The starting design is a 64-residue minibinder that lays a four-stranded sheet against small ribosomal subunit protein uS2 from the Patescibacteria group, with a loop and a short helix alongside. All structures here are computed, so every effect on binding is a prediction rather than a measurement.

Target: MQVTLEQLLEAGAHFGHQTRRWNPKMAPYIYASHNGVHIFDLAKTRESLLVACDAVKKVVASGGVVLFVGTKRQAKDFVTEAAKAVGMPYVTNRWLGGMLTNFEQIRRSVKKLEDLRKGMAAGEFDSHTKKERILIDKEIARLERILGGVETLKKLPDLMFVVDTHEERLAVHEANMLGIPVVGIVDTNADPTIIEYPIPANDDAARSVELLVEFAKESIEEGQGRGRDKDKESKKDKVKVKKSKIKNTI

Starting binder: MKWKYVVNSTSDPAALKKEPSPDGEVIDTFEMEVDGKRYLHHIVQYDNEDGEPDRTVLMWKEIN

A model of the two together, with the target as the first chain:
């Protein structure tokens, strides 16, 4: 996989949010600041992206599961399509508190969804009142919206990919409590120190989000052995893979 | 060279596809070097119908 500074520039990935409430911990990733608008250093973005993509690839090559998280309107479709294309779970409607930290309850809710679908298809509710059947249909629709992307998630994921780490703070917090590594886009309002694999970039422009989600998808494809053989010949720096404690100094 | 641009989020999804118009306020101008090429940038702000800031556009083009 190749990432160029021109690709990042073309997507506008260097355009930080215009906000007075930038996080000063983002300072190492900022090239310049102009009237409250921060411009990312794309060389650092590229380096961070390559590290993040290698981490994703290695998790997947070991048989690990990547959970995609992106509930922002401009991210939902890109995240859903990328996750489906590589057979990975996703959360794009809304993050429920406890989706990771109370995973047993989530699994019970998925089981309930499965049982309700089977019962409806088999006619098991035909003896119920019309009102009761309408309520069952509404519950199925509700569970599908919230849990549809995680029905195949039988155990905790091995890595979480997050589009807007500031917006998805609860998901990030839960992953961190459980020691699940997070790869995530950190815009100027985010705290990069709580993200194991931060990608400093614009998280709002559709072109930037689409590009970064596509790189995550390609990294998964490489880990699945679905990438081209020349990616194995790219002379990927395995030294970065053995860098085990770069983030433990925070 | 033709200007490239990106728009940050706005309350109007259609505004994400609008070409920058001349009535925007250039609030800053700067240069950035990427792979040995120099790019001129403008930060341009547009107001909504109520006169409140609505969208911000980053525009850039290569210069020599």
């Amino acid at each position: 996989m190749q990432v160029t500074l021109e690709q990042l520039l073309e997507a506008g990935a260097h355009f930080g949010h215009q906000t007075r409430r930038w996080n000063p911990k983002m300072a190492p990733y900022i090239y310049a600041s102009h009237n409250g608008v921060h411009i990312f250093d794309l060389a650092k973005t590229r380096e961070s992206l390559l590290v993040a993509c290698d981490a994703v690839k290695k998790v997947v090559a070991s048989g690990g599961v990547v959970l995609f998280v992106g509930t922002k309107r401009q991210a939902k479709d890109f995240v859903t399509e990328a996750a489906k294309a590589v057979g990975m779970p996703y959360v794009t409607n809304r993050w429920l508190g406890g989706m990771l930290t109370n995973f047993e309850q989530i699994r019970r809710s998925v089981k309930k969804l499965e049982d309700l679908r089977k019962g409806m298809a088999a006619g098991e509710f035909d003896s119920h009142t019309k009102k009761e059947r309408i309520l069952i249909d509404k519950e199925i629709a509700r569970l599908e919206r919230i849990l549809g992307g995680v029905e195949t998630l039988k155990k905790l994921p091995d890595l979480m990919f997050v589009v807007d780490t500031h917006e998805e703070r609860l998901a990030v917090h839960e992953a961190n409590m459980l020691g699940i590594p997070v790869v995530g886009i950190v815009d100027t309002n985010a705290d990069p120190t709580i993200i194991e694999y931060p990608i400093p970039a614009n998280d709002d422009a559709a072109r930037s989000v689409e590009l970064l989600v596509e790189f995550a998808k390609e990294s998964i494809e490489e880990g699945q052995g679905r990438g081209r053989d020349k990616d194995k010949e790219s002379k990927k720096d395995k030294v970065k893979v053995k860098k085990s404690k770069i983030k433990n100094t925070i | 060279m033709k200007w490239k641009y990106v728009v940050n989020s706005t309350s109007d999804p259609a505004a994400l596809k609008k070409e920058p118009s001349p009535d925007g306020e250039v609030i800053d101008t700067f240069e950035m070097e990427v792979d040995g090429k120099r790019y001129l940038h403008h930060i341009v702000q547009y107001d909504n119908e109520d006169g409140e800031p609505d969208r911000t556009v980053l525009m850039w083009k290569e210069i020599n």

Binder V6, N8 and L58 gather around target F15, while F30, M32 and I43 cover a patch that includes target H34, V37 and I39. Binder V34, Y39 and W60 lie along the target helix bearing L5 and L9, and binder K4 and K37 form salt bridges with its E10 and E6. From the binder's loop, N8 and S9 hydrogen-bond to target N202 and D204. This design is the first template, meaning the best design so far, from which each mutant is made and against which it is judged.

F30→V/I43→M/L58→M is a poorer predicted binder. The original side chains cover target H14, F15, H34, V37 and I39. Shrinking a ring and introducing flexible methionines may loosen that fit, but the mutant cannot be placed reliably, so its contacts are unknown.

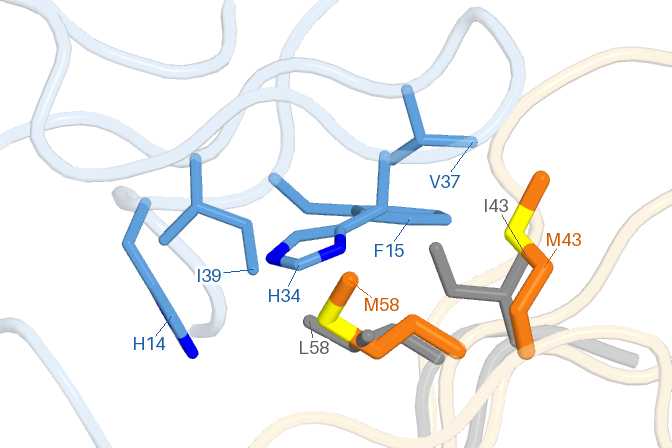
Binder L58→M and I43→M near target H14, F15, V37 and I39, with old side chains gray, new ones orange and target residues blue. The close-ups each come from a single predicted structure, whose polar contacts are dashed; only those that persist from model to model count as bonds in the text.

With Y5→F/V6→L/L58→F, computed binding is essentially unchanged, and the template stays. Binder position 5 bonds to target R207 through its backbone, which needs no hydroxyl. Both larger side chains still touch target F15, with L6 trading target G12 for A205 and F58 trading target H14 and I39 for V37.

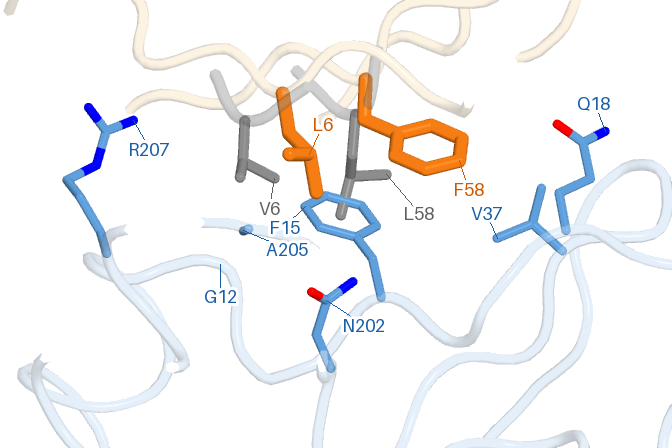
Binder V6→L and L58→F with target G12, F15, V37 and A205.

N8→P/V57→I/W60→Y leaves the modelled interaction about as strong as before and is not adopted. Proline gives up the contacts with target F15 and N202, and I57, like valine, only grazes that phenylalanine. Binder Y60 covers less surface than tryptophan but hydrogen-bonds to the backbone of target L9 and E10, so gains and losses may cancel.

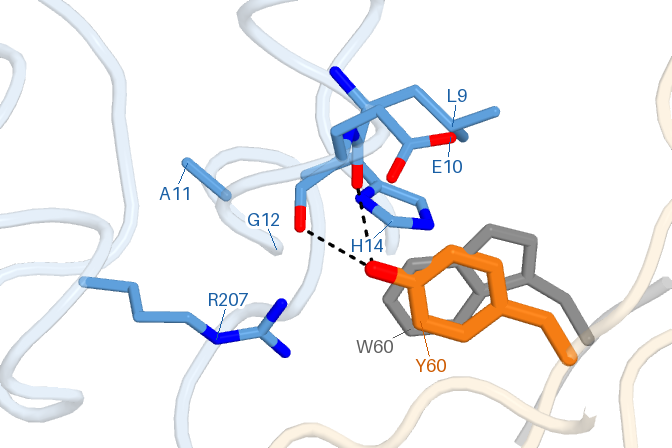
Binder W60→Y with target L9, E10, G12 and H14.

A15→V/L16→Y makes a better predicted binder and becomes the template. Neither position in the binder's helix touches the target consistently, before or after, and the one new contact is between binder N8 and target D204. The contacts do not readily explain the gain, though the larger side chains might settle the helix and nearby loop.

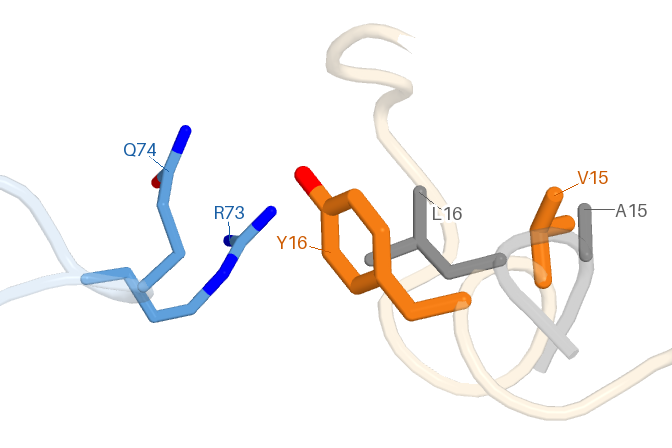
Binder A15→V and L16→Y, with target R73 and Q74.

Computed binding goes down with D28→F/L58→Y. Binder F28 still leans on target H34 but cannot make aspartate's hydrogen bonds to it and to N35. Binder Y58 reaches the backbone of target G16 while leaving target H14 and I39. The binder shifts, perhaps to accommodate the two rings.

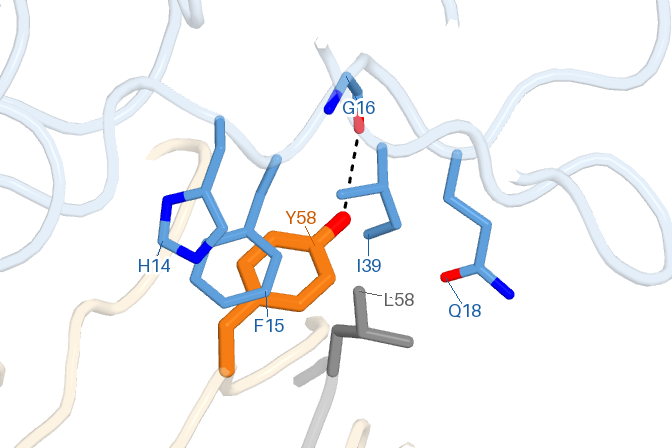
Binder L58→Y among target H14, F15, G16 and I39.

For E31→R/V34→T/D35→H, the modelled interaction gets weaker, and no dependable arrangement of the complex emerges. In the template, binder V34 sits against target L5 and L9, with D35 also on that first leucine, while binder E31 hardly participates. A polar threonine may suit the leucines poorly, but its effect cannot be separated from the charge changes.

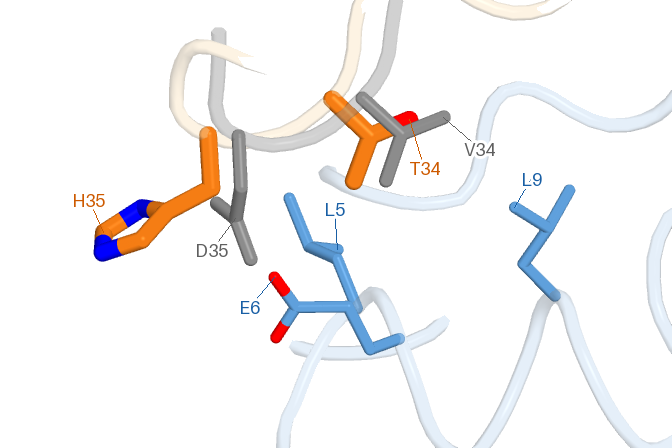
Binder V34→T and D35→H beside target L5, E6 and L9.

T56→H/V57→I/W60→M sends computed binding up, and all three strand 4 substitutions enter the template. Histidine loses threonine's hydrogen bond to target Q18 but spans target Q18 and V37. The slimmer methionine keeps target L9 and E10 while releasing H14, and binder I57 remains peripheral. Elsewhere, the backbone of binder S9 gains bonds to target R73 and D204, and binder D35 bonds to the backbone of target E6. The whole sheet may be seated better, though no single substitution can take the credit.

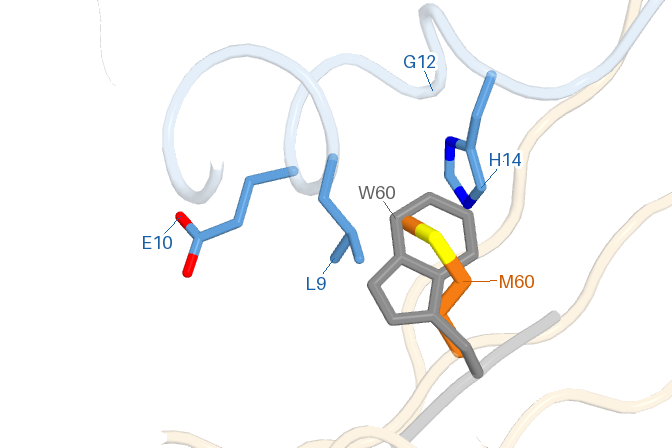
Binder W60→M beside target L9, E10, G12 and H14.

The mutant S9→D/D12→Y/M32→V is a poorer predicted binder. Binder D9 retains only part of serine's hydrogen bonding and brings a negative charge toward target D204. Valine keeps target L9 but lacks methionine's reach to H14 and I39. The binder moves, and the new packing of its Y12 against target F78 and A206 apparently does not compensate.

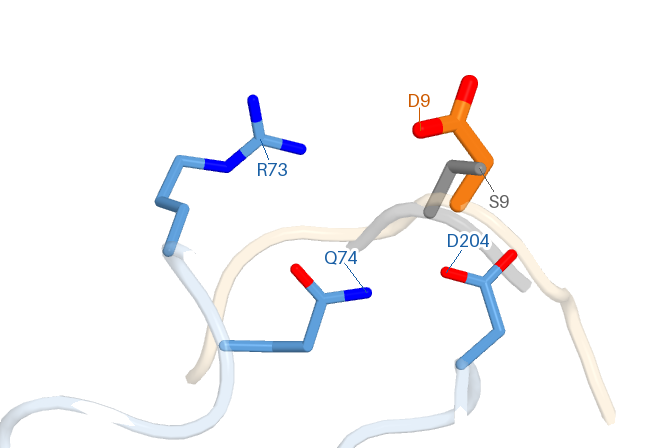
Binder S9→D near target R73, Q74 and D204, with the old binder overlaid on the new pose.

Y16→L/D35→N/M60→W, which restores two starting residues, weakens the modelled interaction. In the current template binder Y16 rests against target R207, a contact leucine loses. Binder N35 exchanges bonds to the backbone of target L5 and E6 for bonds to target E6 and D237, and tryptophan keeps target E10 but not L9. The binder also slides, breaking backbone bonds at its S9.

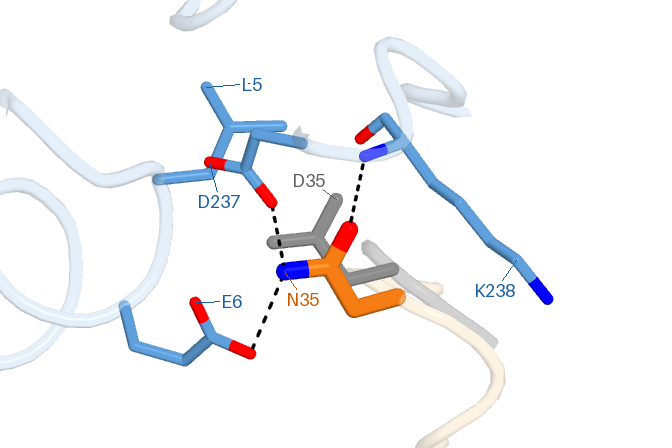
Binder D35→N near target L5, E6 and D237, with the old binder overlaid on the new pose.

With N8→K/D12→F/Y39→W, computed binding falls. Lysine makes extensive contacts, including salt bridges to target D187 and D204, but the binder repositions and its S9 loses backbone bonds. Target E10 loses both its hydrogen bond from binder Y39 and its salt bridge with binder K4, while F12 on the binder finds no lasting partner. A richly connected side chain need not improve the whole interface.

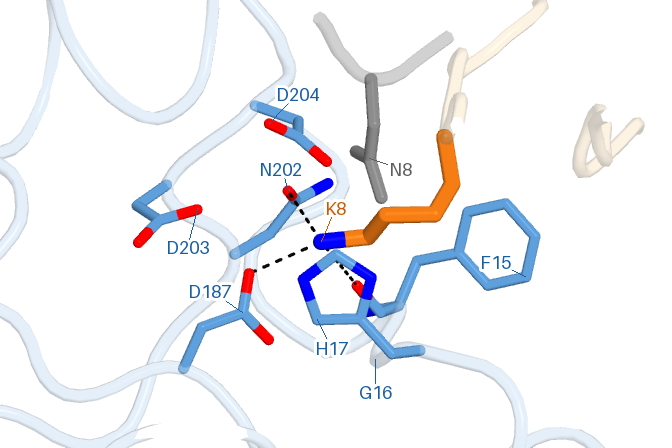
Binder N8→K near target F15, D187, N202 and D204, with the old binder overlaid on the new pose.

S11→N/D28→T/H41→W is a much poorer predicted binder, with no trustworthy placement on the target. In the template, binder S11 touches target R73, and binder D28 and H41 hydrogen-bond to target H34 and H14 respectively. Tryptophan may be too bulky for the middle of the sheet, although all three contacts are put at risk together.

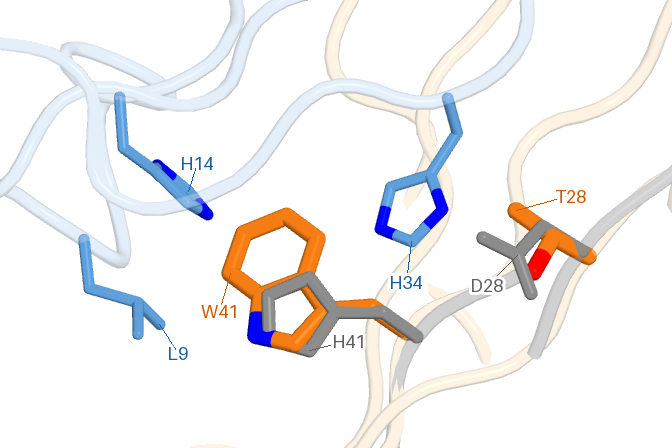
Binder D28→T and H41→W near target L9, H14 and H34, with the mutant overlaid on the template's pose.

The substitutions D12→E/F30→I/L58→F make the modelled interaction far weaker and leave the binder's position uncertain. Binder D12 only brushes target A206 in the template, whereas F30 covers target I39 and L58 covers target H14 and F15. Since L58→F appears in an earlier neutral mutant, suspicion falls more on losing the F30 ring, though that change is never tested alone.

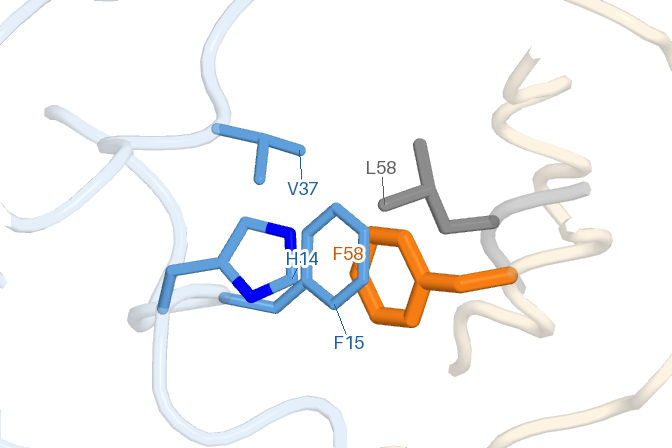
Binder L58→F with target H14, F15 and V37.

V34→F/D54→P lowers computed binding. Phenylalanine keeps target L5 and L9 and adds L42, but binder M32 loses target H14 and binder D35 loses its bond to the backbone of target E6. The ring may displace its neighbours. Binder position 54 has little contact to lose, although proline could distort strand 4.

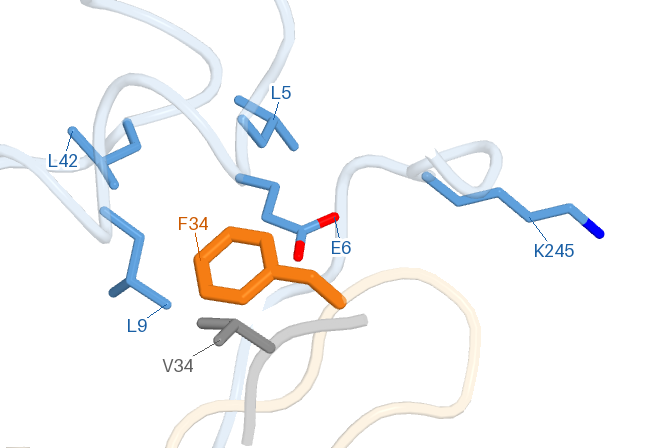
Binder V34→F with target L5, E6, L9 and L42.

Computed binding drops sharply with V6→S/S9→K/Y39→V. Serine bonds to the backbone of target G12 but puts a polar group beside target F15. Lysine approaches the like-charged target R21 and keeps only a backbone bond to target D204, and valine cannot hydrogen-bond to target E10 as tyrosine does. In the shifted complex binder N8 also loses target N202 and D204, suggesting that the loop has come loose.

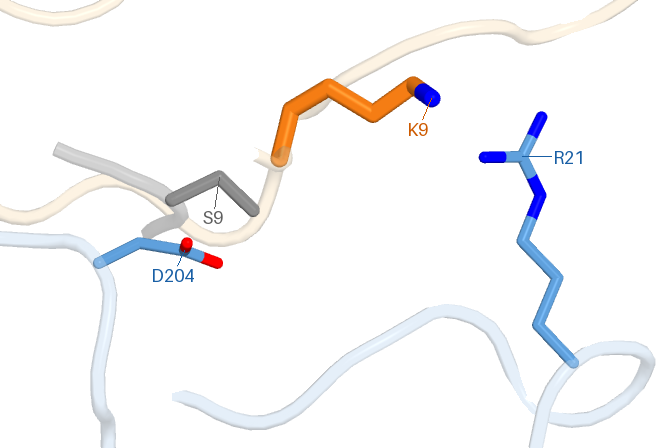
Binder S9→K near target R21 and D204, with the old binder overlaid on the new pose.

D28→L/K37→E/H56→F gives a weaker modelled interaction. Leucine still touches target H34, without the hydrogen bond, and phenylalanine preserves the packing against target Q18 and V37. The charge reversal is a plausible cause, since it removes the salt bridge to target E6, whose backbone also loses its bond with binder D35.

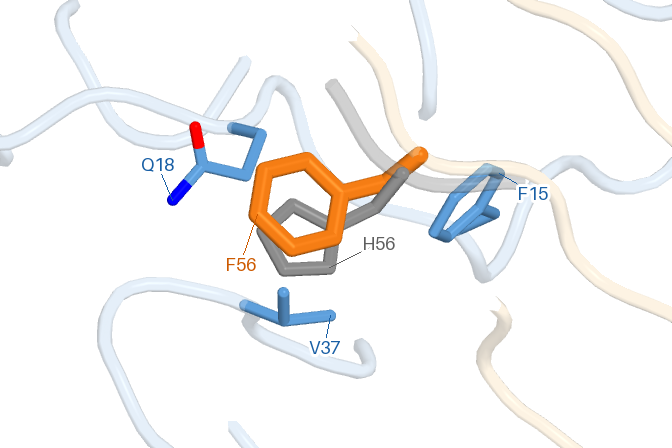
Binder H56→F with target F15, Q18 and V37.

N8→V/V34→L/D35→N yields a far poorer predicted binder. Leucine retains target L5 and L9, but valine keeps only target F15, giving up N202 and D204. Binder N35 no longer holds the backbone of target L5 and E6. The binder shifts and its S9 loses its backbone bonds, so two polar anchors seem to fail at once.

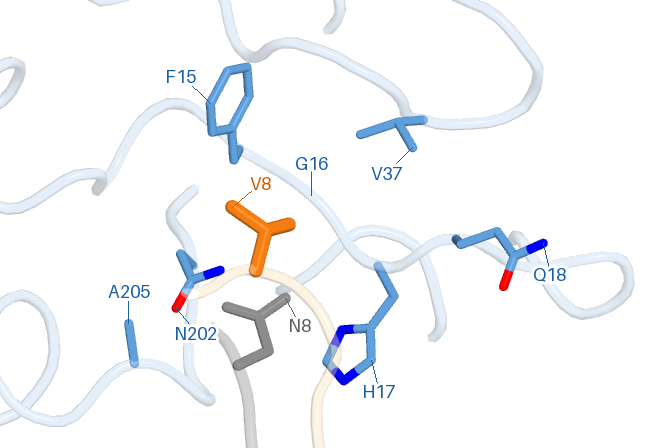
Binder N8→V near target F15, G16, H17 and N202.

With N8→V/Y16→K/D35→N, the modelled interaction weakens. Valine touches target F15 and H17, but the bond to target N202 disappears, as do several bonds at binder S9. Lysine loses tyrosine's contact with target R207, possibly through charge repulsion, and asparagine merely rests against target E6 without aspartate's hydrogen bonds.

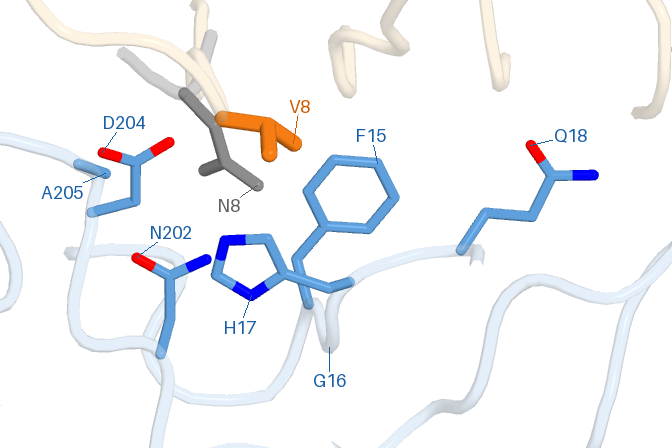
Binder N8→V with target F15, H17, N202 and D204.

K17→D/D28→A/D47→L raises computed binding and becomes the template. Binder D17 forms a salt bridge with target R207 where lysine had no stable contact, and the backbone of binder P13 bonds to the same arginine. Alanine still touches target H34 without a hydrogen bond, binder position 47 stays out of the interface, and binder K4 loses its salt bridge to target E10. The new hold on the arginine is the likeliest explanation, though it is not isolated.

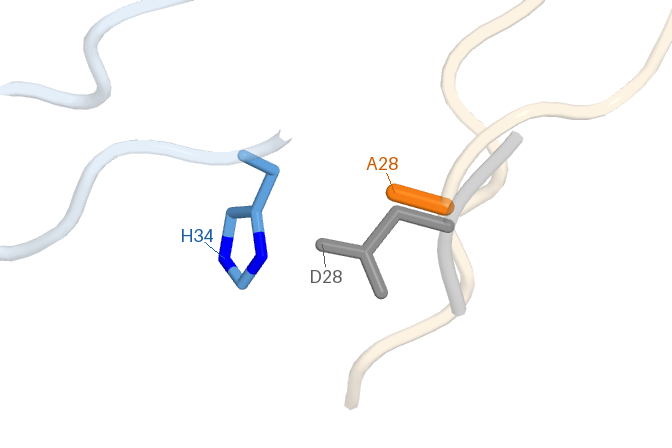
Binder D28→A beside target H34.

This mutant is the best design overall and a far better predicted binder than the start, with a confidently modelled interface. It carries A15→V/L16→Y/K17→D/D28→A/D47→L/T56→H/V57→I/W60→M.

Final binder: MKWKYVVNSTSDPAVYDKEPSPDGEVIATFEMEVDGKRYLHHIVQYLNEDGEPDRHILMMKEIN

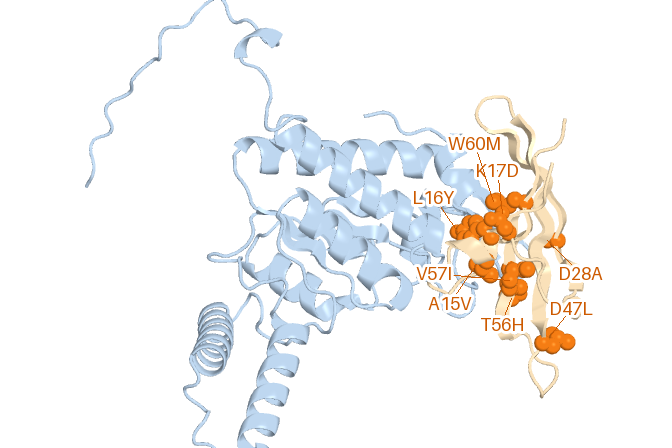
The final complex, with the target pale blue, the binder pale orange and side chains that differ from the start as orange spheres.

The predictions favor a sheet with a fitted, largely nonpolar face: binder V6 and L58 on target F15, F30 and I43 over target H34, V37 and I39, and M32, V34, Y39 and M60 around target L9. Histidines at binder positions 41 and 56 supply hydrogen bonds to target H14 and Q18. Binder position 28 can be as small as alanine, and position 60 does not need tryptophan.

Around that face, the models favor three polar anchors. Small, neutral N8 and S9 hold target N202 and D204, although one mutant with proline at binder position 8 breaks even. An acidic D35, a basic K37 and the hydroxyl of Y39 hold the target helix from L5 to E10. An aromatic Y16 and an acidic D17 engage target R207.

Because the substitutions come in groups, the cautions are inferences. The predictions disfavor mutants that put a charge at binder position 8 or 9, remove the ring at 30, replace the aspartate at 35, reverse the charge at 37, or add a bulky ring at 34 or 41. Extra local contacts tend not to help computed binding when they come with a shifted binder and broken backbone hydrogen bonds.